Minibinder variants against a bacterial CMP/dCMP-type deaminase

The site on this bacterial CMP/dCMP-type deaminase domain-containing protein posed a problem of mixed chemistry. A strand and its neighboring helices presented aliphatic and aromatic side chains among charged residues and exposed backbone groups. A binder had to cover nonpolar surface while compensating for the water it displaced from polar atoms.

Target sequence: MTGRDQEYMRQAIRLAEQGMNAGAGGPFGALIVLDGKVIGSGWNRVLATNDPTAHAEIVAIRDACRRIGRYWLEGSAIYVNCEPCPMCLAAIHWARIGRLCFAATRKDAAAINFADDDIYREVCLPPEERAMPTLQMLRDEALEVMHRWPSLNGQRPY

Starting sequence of the 90-residue minibinder: MTEQQKDVKMFAEMIADQLKGGKGSKKDYENVIFIVLSIYNQQHDVLTEKEMKALAKRYTDKKVKTDKPFSVNKKDFVKLMLEVAKEIEQ

Modelled complex:
Amino acid sequence: MTGRDQEYMRQAIRLAEQGMNAGAGGPFGALIVLDGKVIGSGWNRVLATNDPTAHAEIVAIRDACRRIGRYWLEGSAIYVNCEPCPMCLAAIHWARIGRLCFAATRKDAAAINFADDDIYREVCLPPEERAMPTLQMLRDEALEVMHRWPSLNGQRPY
Amino acid sequence: MTEQQKDVKMFAEMIADQLKGGKGSKKDYENVIFIVLSIYNQQHDVLTEKEMKALAKRYTDKKVKTDKPFSVNKKDFVKLMLEVAKEIEQ
Repeated sequence: MTGRDQEYMRQAIRLAEQGMNAGAGGPFGALIVLDGKVIGSGWNRVLATNDPTAHAEIVAIRDACRRIGRYWLEGSAIYVNCEPCPMCLAAIHWARIGRLCFAATRKDAAAINFADDDIYREVCLPPEERAMPTLQMLRDEALEVMHRWPSLNGQRPY
Repeated sequence: MTEQQKDVKMFAEMIADQLKGGKGSKKDYENVIFIVLSIYNQQHDVLTEKEMKALAKRYTDKKVKTDKPFSVNKKDFVKLMLEVAKEIEQ
């Protein structure tokens, strides 16, 4: 069991190395496994795609969901060579991935100029106290549309 | 297609999708063959690391004749990896 986890982590590390060496992005790789089968993989592609959200975890989640044809990955495990940033941790939760394994830490990532402490701090603040200038507007007009969602037949929260 | 060949096709597609839009060296090509084989072997456990390295090198030498950077065609890469899978099954 632990030996399989270590080998899946080695696969994630190999993905990270390949993506970095190819110039696709930073040194980050991810692998998603369900029922002992790899169903998705990714490496950071931020530079290759000009997509600031193309972190290894996001790429792997999108790859897995496309392959199995659904938006949830319950029962799966994700292996990432580095502890996820707040964006990727949230994506892992939205995908309903059941277990997270990582190797390097957020501090290790910060040491090579991939710090995320400011993002963590920002998330914890109320919107009006954030450094990001933020305005709220047209709440009632937005709610008119949103309130029609529960009345659509067969709609379920995700 | 055998179950093994279906898996190799899927893993080759996963890796080829990651290579889209870029160029790599002959060594990068060898490395991605090795990555596909490593993922396959994690599930099927029919190869040693030495065998995987040898297959990756041999098929790279067969396919790639240039030292200049090149782009990987997805269909060609999948076809190559299916050839590798068929050899493994023999």

All structures and binding outcomes described here were computed, and none came from an assay. Each candidate was made from the template, meaning the best design up to that point. The first template was the starting design, which faced the target with its first two helices and the loop between them.

The first candidate, Met10→Gln + Ser38→Trp, had much weaker predicted binding. In the template, binder Met10 on helix 1 rested against target Lys37, and binder Ser38 on helix 2 made a backbone hydrogen bond to target Gln11. The candidate could not be placed reliably, so its new contacts were unknown. Crowding by the indole or the loss of methionine's nonpolar contact could have been responsible.

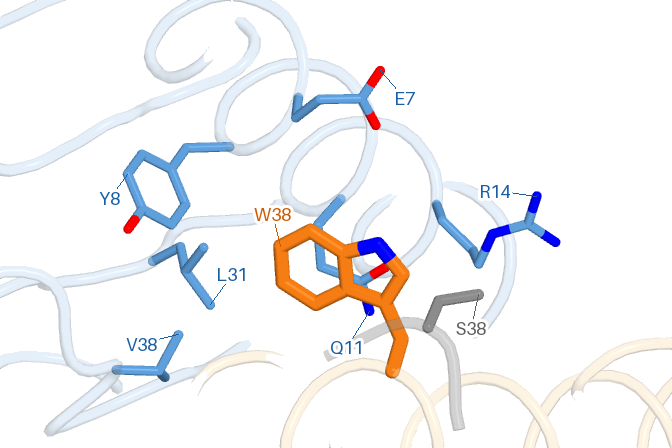
Ser38→Trp near target Tyr8, Gln11 and Arg14, with the old side chain in gray, the new one in orange and target residues in blue. Each close-up shows one of several predicted models, with close polar atoms joined by dashes; some don't hold up in repeat predictions, and the text doesn't count them.

Glu3→Ile + Phe11→Leu was disfavored by the calculation. Both positions lay on binder helix 1, where Glu3 had no lasting contact with the target and Phe11 only grazed target Val38. No dependable binding geometry emerged for the candidate, and these sparse earlier contacts did not explain the loss.

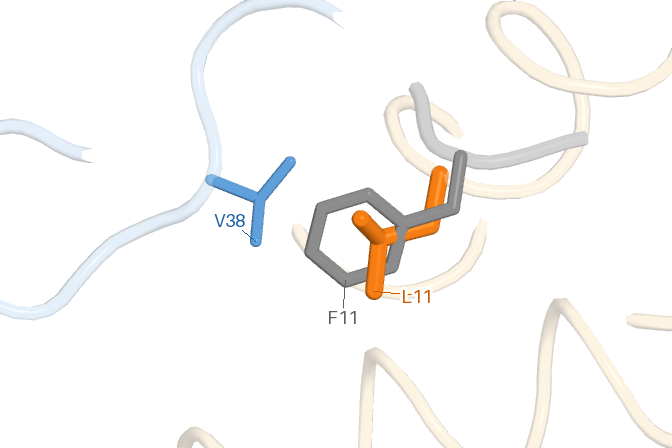
Phe11→Leu beside target Val38.

For Met14→Tyr + Ile15→Gln, the predicted effect was strongly negative. Binder Met14 had lain across Val38, Ile39 and Gly40 of the target strand and against target Arg67, while binder Ile15 brushed target Leu15, Ser41 and Trp43. The modelled complex became uncertain. A rigid ring may have fitted the strand less well than flexible methionine, and glutamine brought an amide to largely nonpolar surroundings, but the two effects could not be separated.

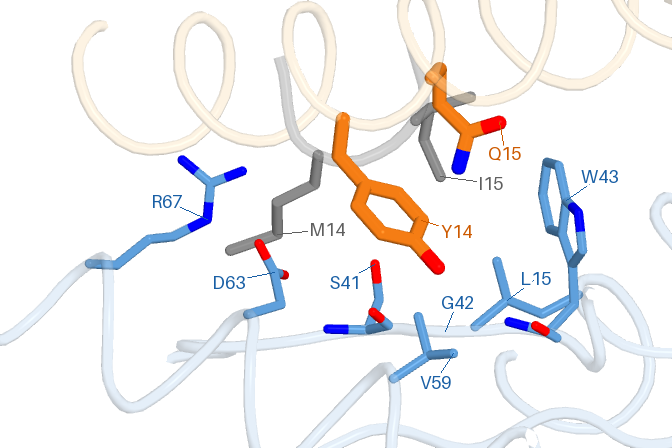
Met14→Tyr + Ile15→Gln laid onto the template's pose, with target Leu15, Ser41, Trp43 and Arg67.

Met14→Tyr + Gln42→Tyr also made predicted binding much weaker. Binder Gln42, on helix 2, had leaned on target Glu7 and Tyr8, and again no trustworthy placement showed what replaced the old contacts. Two large losses sharing a tyrosine at binder position 14 cast suspicion on that edit, although each had a second edit alongside it.

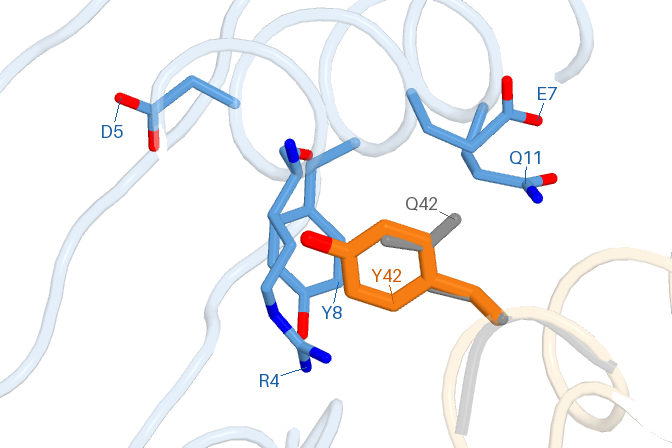
Gln42→Tyr laid onto the template's pose, with target Arg4, Glu7, Tyr8 and Gln11.

The single edit Gly22→Leu left predicted binding essentially unchanged. The glycine, in the binder's loop, had no steady partner, whereas leucine reached target Ala24. Touching so small a side chain perhaps buried too little surface to matter. The starting design remained the template.

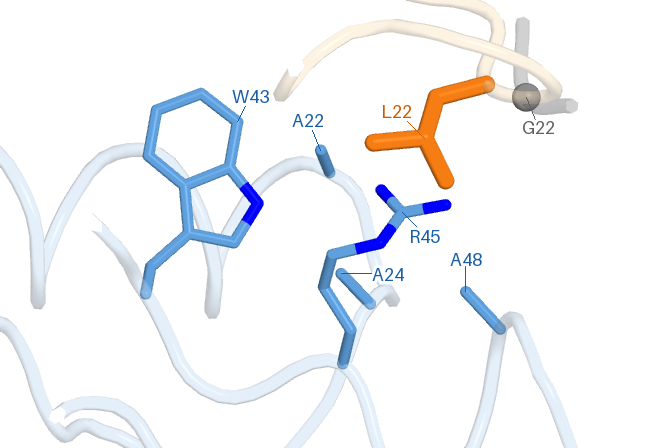
Gly22→Leu with target Ala22, Ala24 and Trp43.

Met14→Gln had a negative predicted effect. Methionine's contacts with the target strand and Arg67 gave way to a complex that could not be modelled with confidence. Glutamine is similar to methionine in length and flexibility, so this isolated edit suggested that binder position 14 depended on nonpolar character as well as shape.

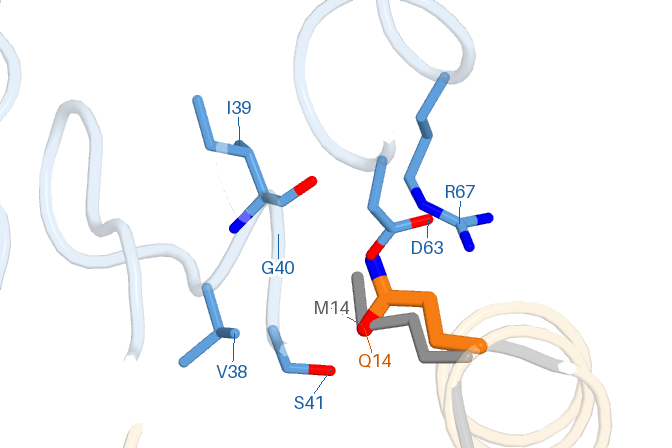
Met14→Gln with target Val38, Ile39, Gly40 and Arg67.

With Leu19→Met + Gln42→Ile, predicted binding was stronger. Binder Met19 lay against target Trp43, as the leucine had. Binder Ile42 kept the contacts with target Glu7 and Tyr8, extended to Gln11 and made a backbone hydrogen bond to Arg4, while binder Ser38 lost its hydrogen bond to target Gln11. The broader contact at position 42 was a plausible source of the gain, though neither edit was tested alone. Both were carried forward in the new template.

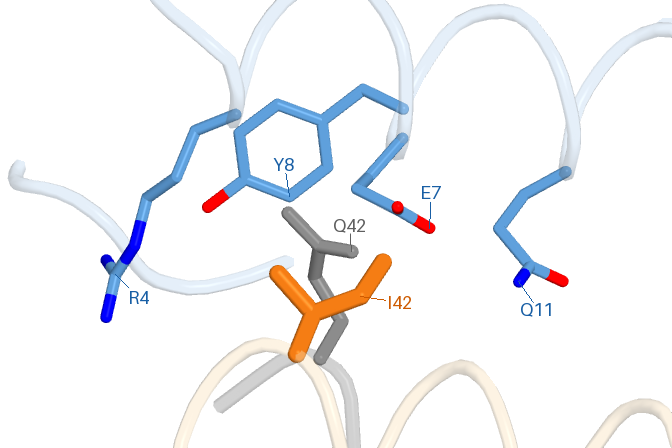
Gln42→Ile among target Arg4, Glu7, Tyr8 and Gln11.

Asp7→Glu was neutral in the calculation. Binder Asp7, on helix 1, had formed a salt bridge with target Lys37, and the longer glutamate held no steady contact. The bridge therefore seemed to contribute little, as is common for ion pairs exposed to water. The edit was not kept.

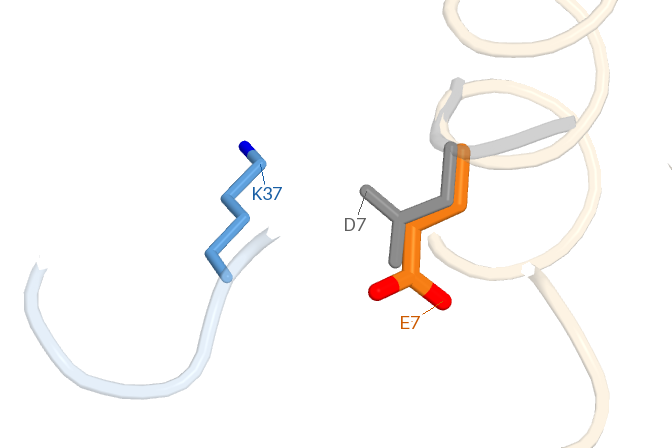
Asp7→Glu beside target Lys37.

Gln18→Thr + Lys23→Ala gave weaker predicted binding. In the template, binder Gln18 on helix 1 hydrogen-bonded to the backbone of target Ser41 and Trp43, lay against Gly42 and Trp43, and made backbone hydrogen bonds to Trp43 and Arg45. Threonine retained much of this and added a bond to the Ser41 side chain, but lost the hydrogen bonds to Trp43. Binder position 23 skimmed target Ala22 both before and after. The likelier cause was thus threonine's shorter reach along the strand.

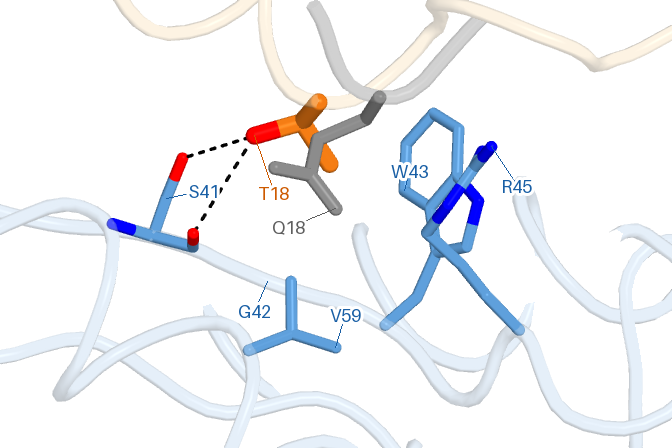
Gln18→Thr with target Ser41, Gly42, Trp43 and Arg45.

The pair Met14→Asp + Gln18→His was heavily disfavored. It altered two binder residues that had gripped the target strand, and the calculation found no reliable arrangement for the complex. Aspartate would have put a short, charged group on methionine's nonpolar footprint, not far from target Asp63, and histidine may have been unable to reproduce glutamine's hydrogen bonds. Either could have contributed.

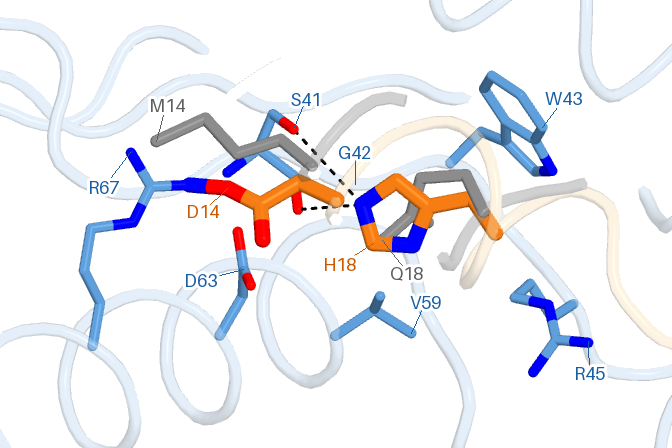
Met14→Asp + Gln18→His with target Ser41, Trp43, Asp63 and Arg67.

Lys20→Met + Ile35→Arg had a large negative predicted effect. Binder Lys20, in the loop, had made a backbone hydrogen bond to target Arg45, and binder Ile35 on helix 2 had sat against target Arg14 and Gln18. The candidate's placement was too uncertain to read. Because a backbone bond can in principle survive a side-chain change, repulsion between the new arginine and target Arg14 was the more natural explanation, though an unproven one.

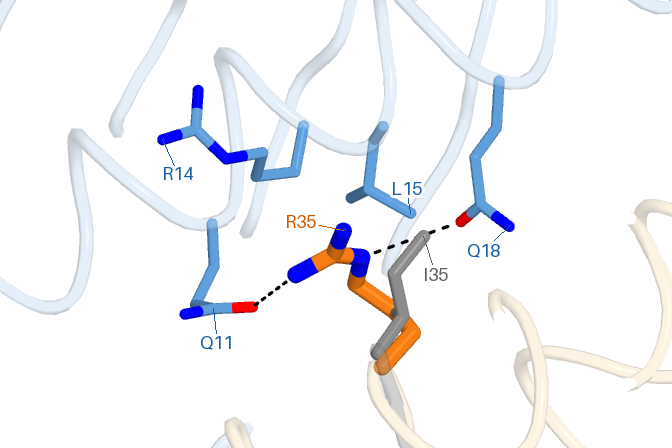
Ile35→Arg with target Gln11, Arg14, Leu15 and Gln18.

After Gln18→Met + Lys23→Leu, predicted binding was weaker than the template's. Binder Met18 covered target Ser41, Gly42 and Trp43 and kept the backbone bond to Arg45, but the hydrogen bonds to the strand were gone. Binder position 23 traded a faint contact with target Ala22 for one with target Gln18. Together with the threonine result, this suggested that filling the space did not substitute for an amide pairing with the target backbone.

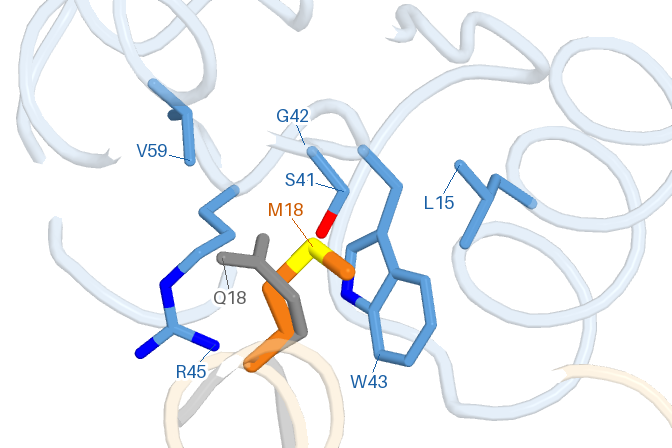
Gln18→Met with target Ser41, Gly42, Trp43 and Arg45.

Gly22→Leu + Asp28→Leu was favored by the calculation. Binder Leu22 now met target Trp43 as well as Ala24, where glycine had held no contact. On helix 2, binder Leu28 kept aspartate's contact with target Gln18 and added Ala22. Nearby, binder Asn31 settled against target Gln18 with a hydrogen bond and binder Ile35 reached target Leu15, while binder Gln43 parted from target Lys37. The earlier neutral result for Gly22→Leu pointed toward position 28 or cooperation between the leucines, but the template had changed in between. Both edits entered the template.

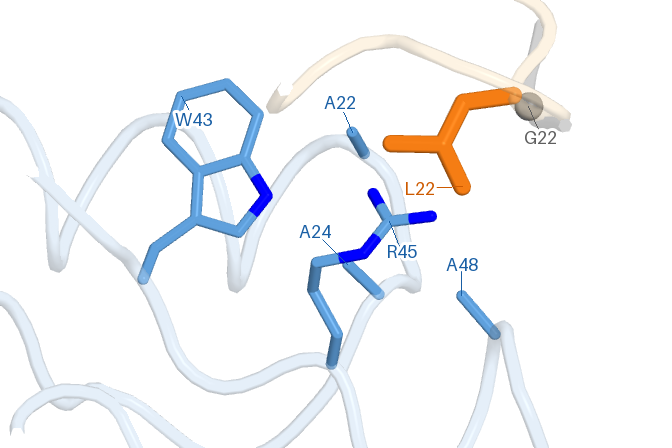
Gly22→Leu with target Ala22, Ala24, Trp43 and Arg45.

Phe11→Leu, this time on its own, had a positive predicted effect. Leucine rested on target Val38, as phenylalanine did in this template. Elsewhere, binder Ile42 gained packing against target Arg4 and binder Gln43 returned to target Lys37, which binder Met10 no longer contacted. The smaller side chain may have let the helices seat more comfortably. The earlier loss with this edit presumably reflected its partner, Glu3→Ile, or the different template. Leu11 was carried forward.

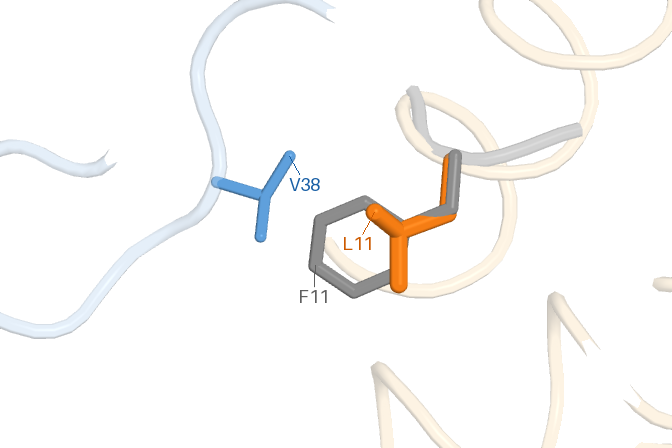
Phe11→Leu next to target Val38.

Asp17→Asn + Ile39→Gly left predicted binding far weaker. Binder Asp17 had formed salt bridges with target Arg66 and Arg67, despite lying close to the like charge of Asp63, and asparagine made only glancing contact with target Arg45 and Asp63. Binder Ile39 had nestled against target Gln11, Leu31 and Val38, whereas glycine scarcely reached Gln11. Binder Gln18 also lost hydrogen bonds to the strand and binder Leu22 left target Trp43, which new contacts at binder Leu28 and Val32 did not offset. Lost charge pairing, lost packing and glycine's poor helix propensity could all have played a part.

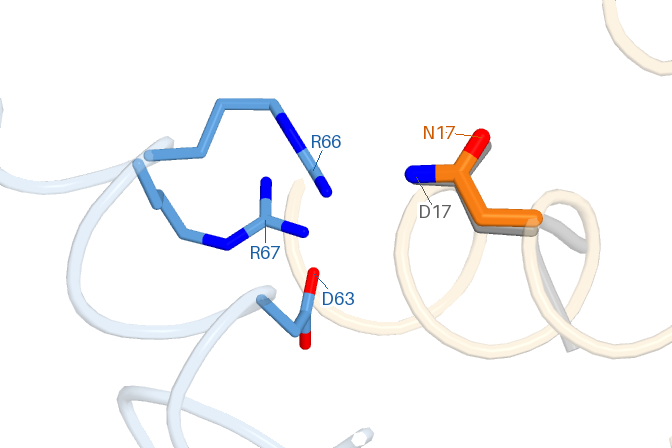
Asp17→Asn with target Asp63, Arg66 and Arg67.

Val32→Ala made no appreciable difference to predicted binding. Either side chain at this helix 2 position only grazed target Gln18. Binder Leu28 shifted its packing from target Gln18 to Asn21 and Ala22 and gained a backbone hydrogen bond to Gln18, while binder Asn31 lost its packing there. Position 32 appeared peripheral, and the template kept valine.

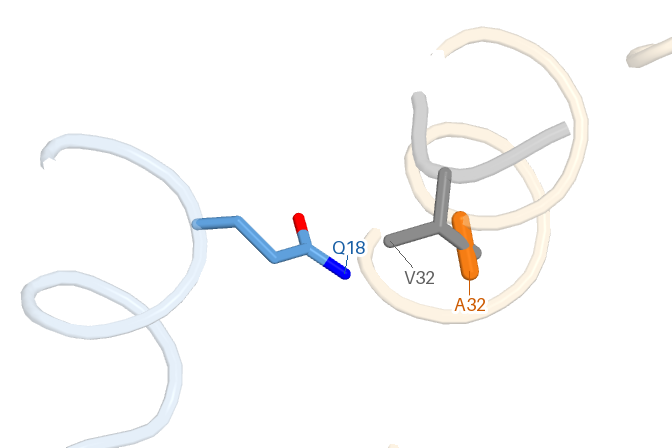
Val32→Ala beside target Gln18.

Ile15→Met + Gly24→Ile gave stronger predicted binding. Binder Ile15 had been at the edge of contact with target Leu15 and Ser41, and the longer methionine packed against Leu15. In the loop, binder Ile24 lightly touched target Ala22 where glycine had no steady partner, and binder Leu28 gained contact with target Asn21 and Ala22. Methionine's reach offered a reasonable explanation, but a stiffer loop might also have helped. Both edits were kept.

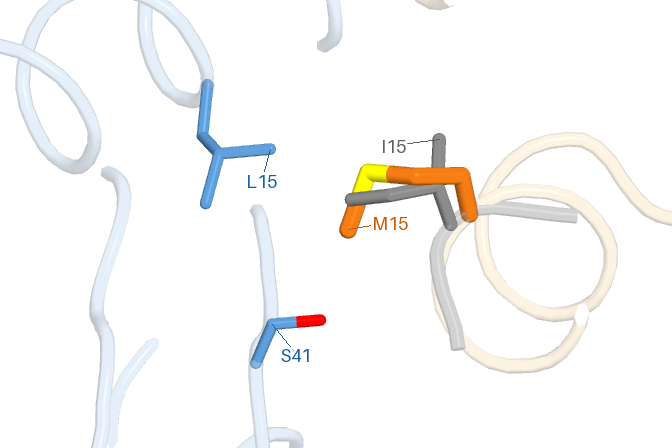
Ile15→Met with target Leu15 and Ser41.

That candidate was the best overall, with a confidently modelled interface and much stronger predicted binding than the start. It carried Phe11→Leu + Ile15→Met + Leu19→Met + Gly22→Leu + Gly24→Ile + Asp28→Leu + Gln42→Ile.

Final sequence: MTEQQKDVKMLAEMMADQMKGLKISKKLYENVIFIVLSIYNIQHDVLTEKEMKALAKRYTDKKVKTDKPFSVNKKDFVKLMLEVAKEIEQ

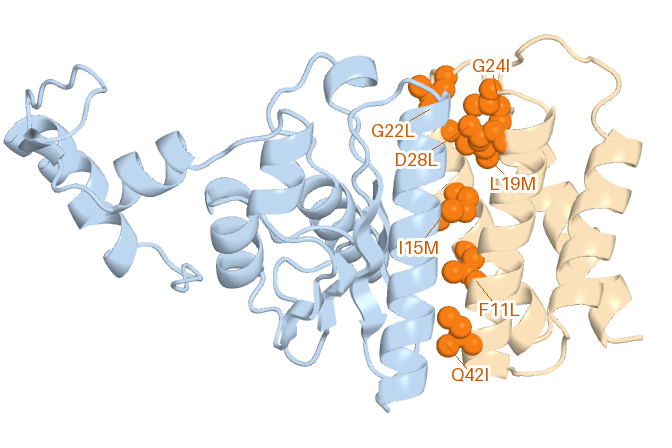
The whole final complex, with the target in pale blue, the binder in pale orange and side chains that differ from the start as orange spheres.

The predictions favored a binder whose first helix matched the target's chemistry residue by residue. This meant flexible, nonpolar Met14 across target Val38 to Gly40, and a Gln18 amide bonded to the target backbone at Trp43. They also supported an acidic binder residue 17 facing target Arg66 and Arg67, and aliphatic binder residues 35 and 39 against the target helix bearing Gln11 and Arg14. Of these positions, only 14 was tested by a single edit.

Around that center, the calculation favored leucine at binder position 11 on target Val38 and, within paired edits, nonpolar side chains at 15 on target Leu15, at 19 and 22 on Trp43, at 28 by Ala22 and at 42 by Tyr8. Binder positions 7 and 32 tolerated conservative changes. The predictions argued against polar, charged or aromatic replacements for binder Met14 and, less directly, against losing the amide at 18 or the charge at 17, or placing arginine at 35, tryptophan at 38 or glycine at 39.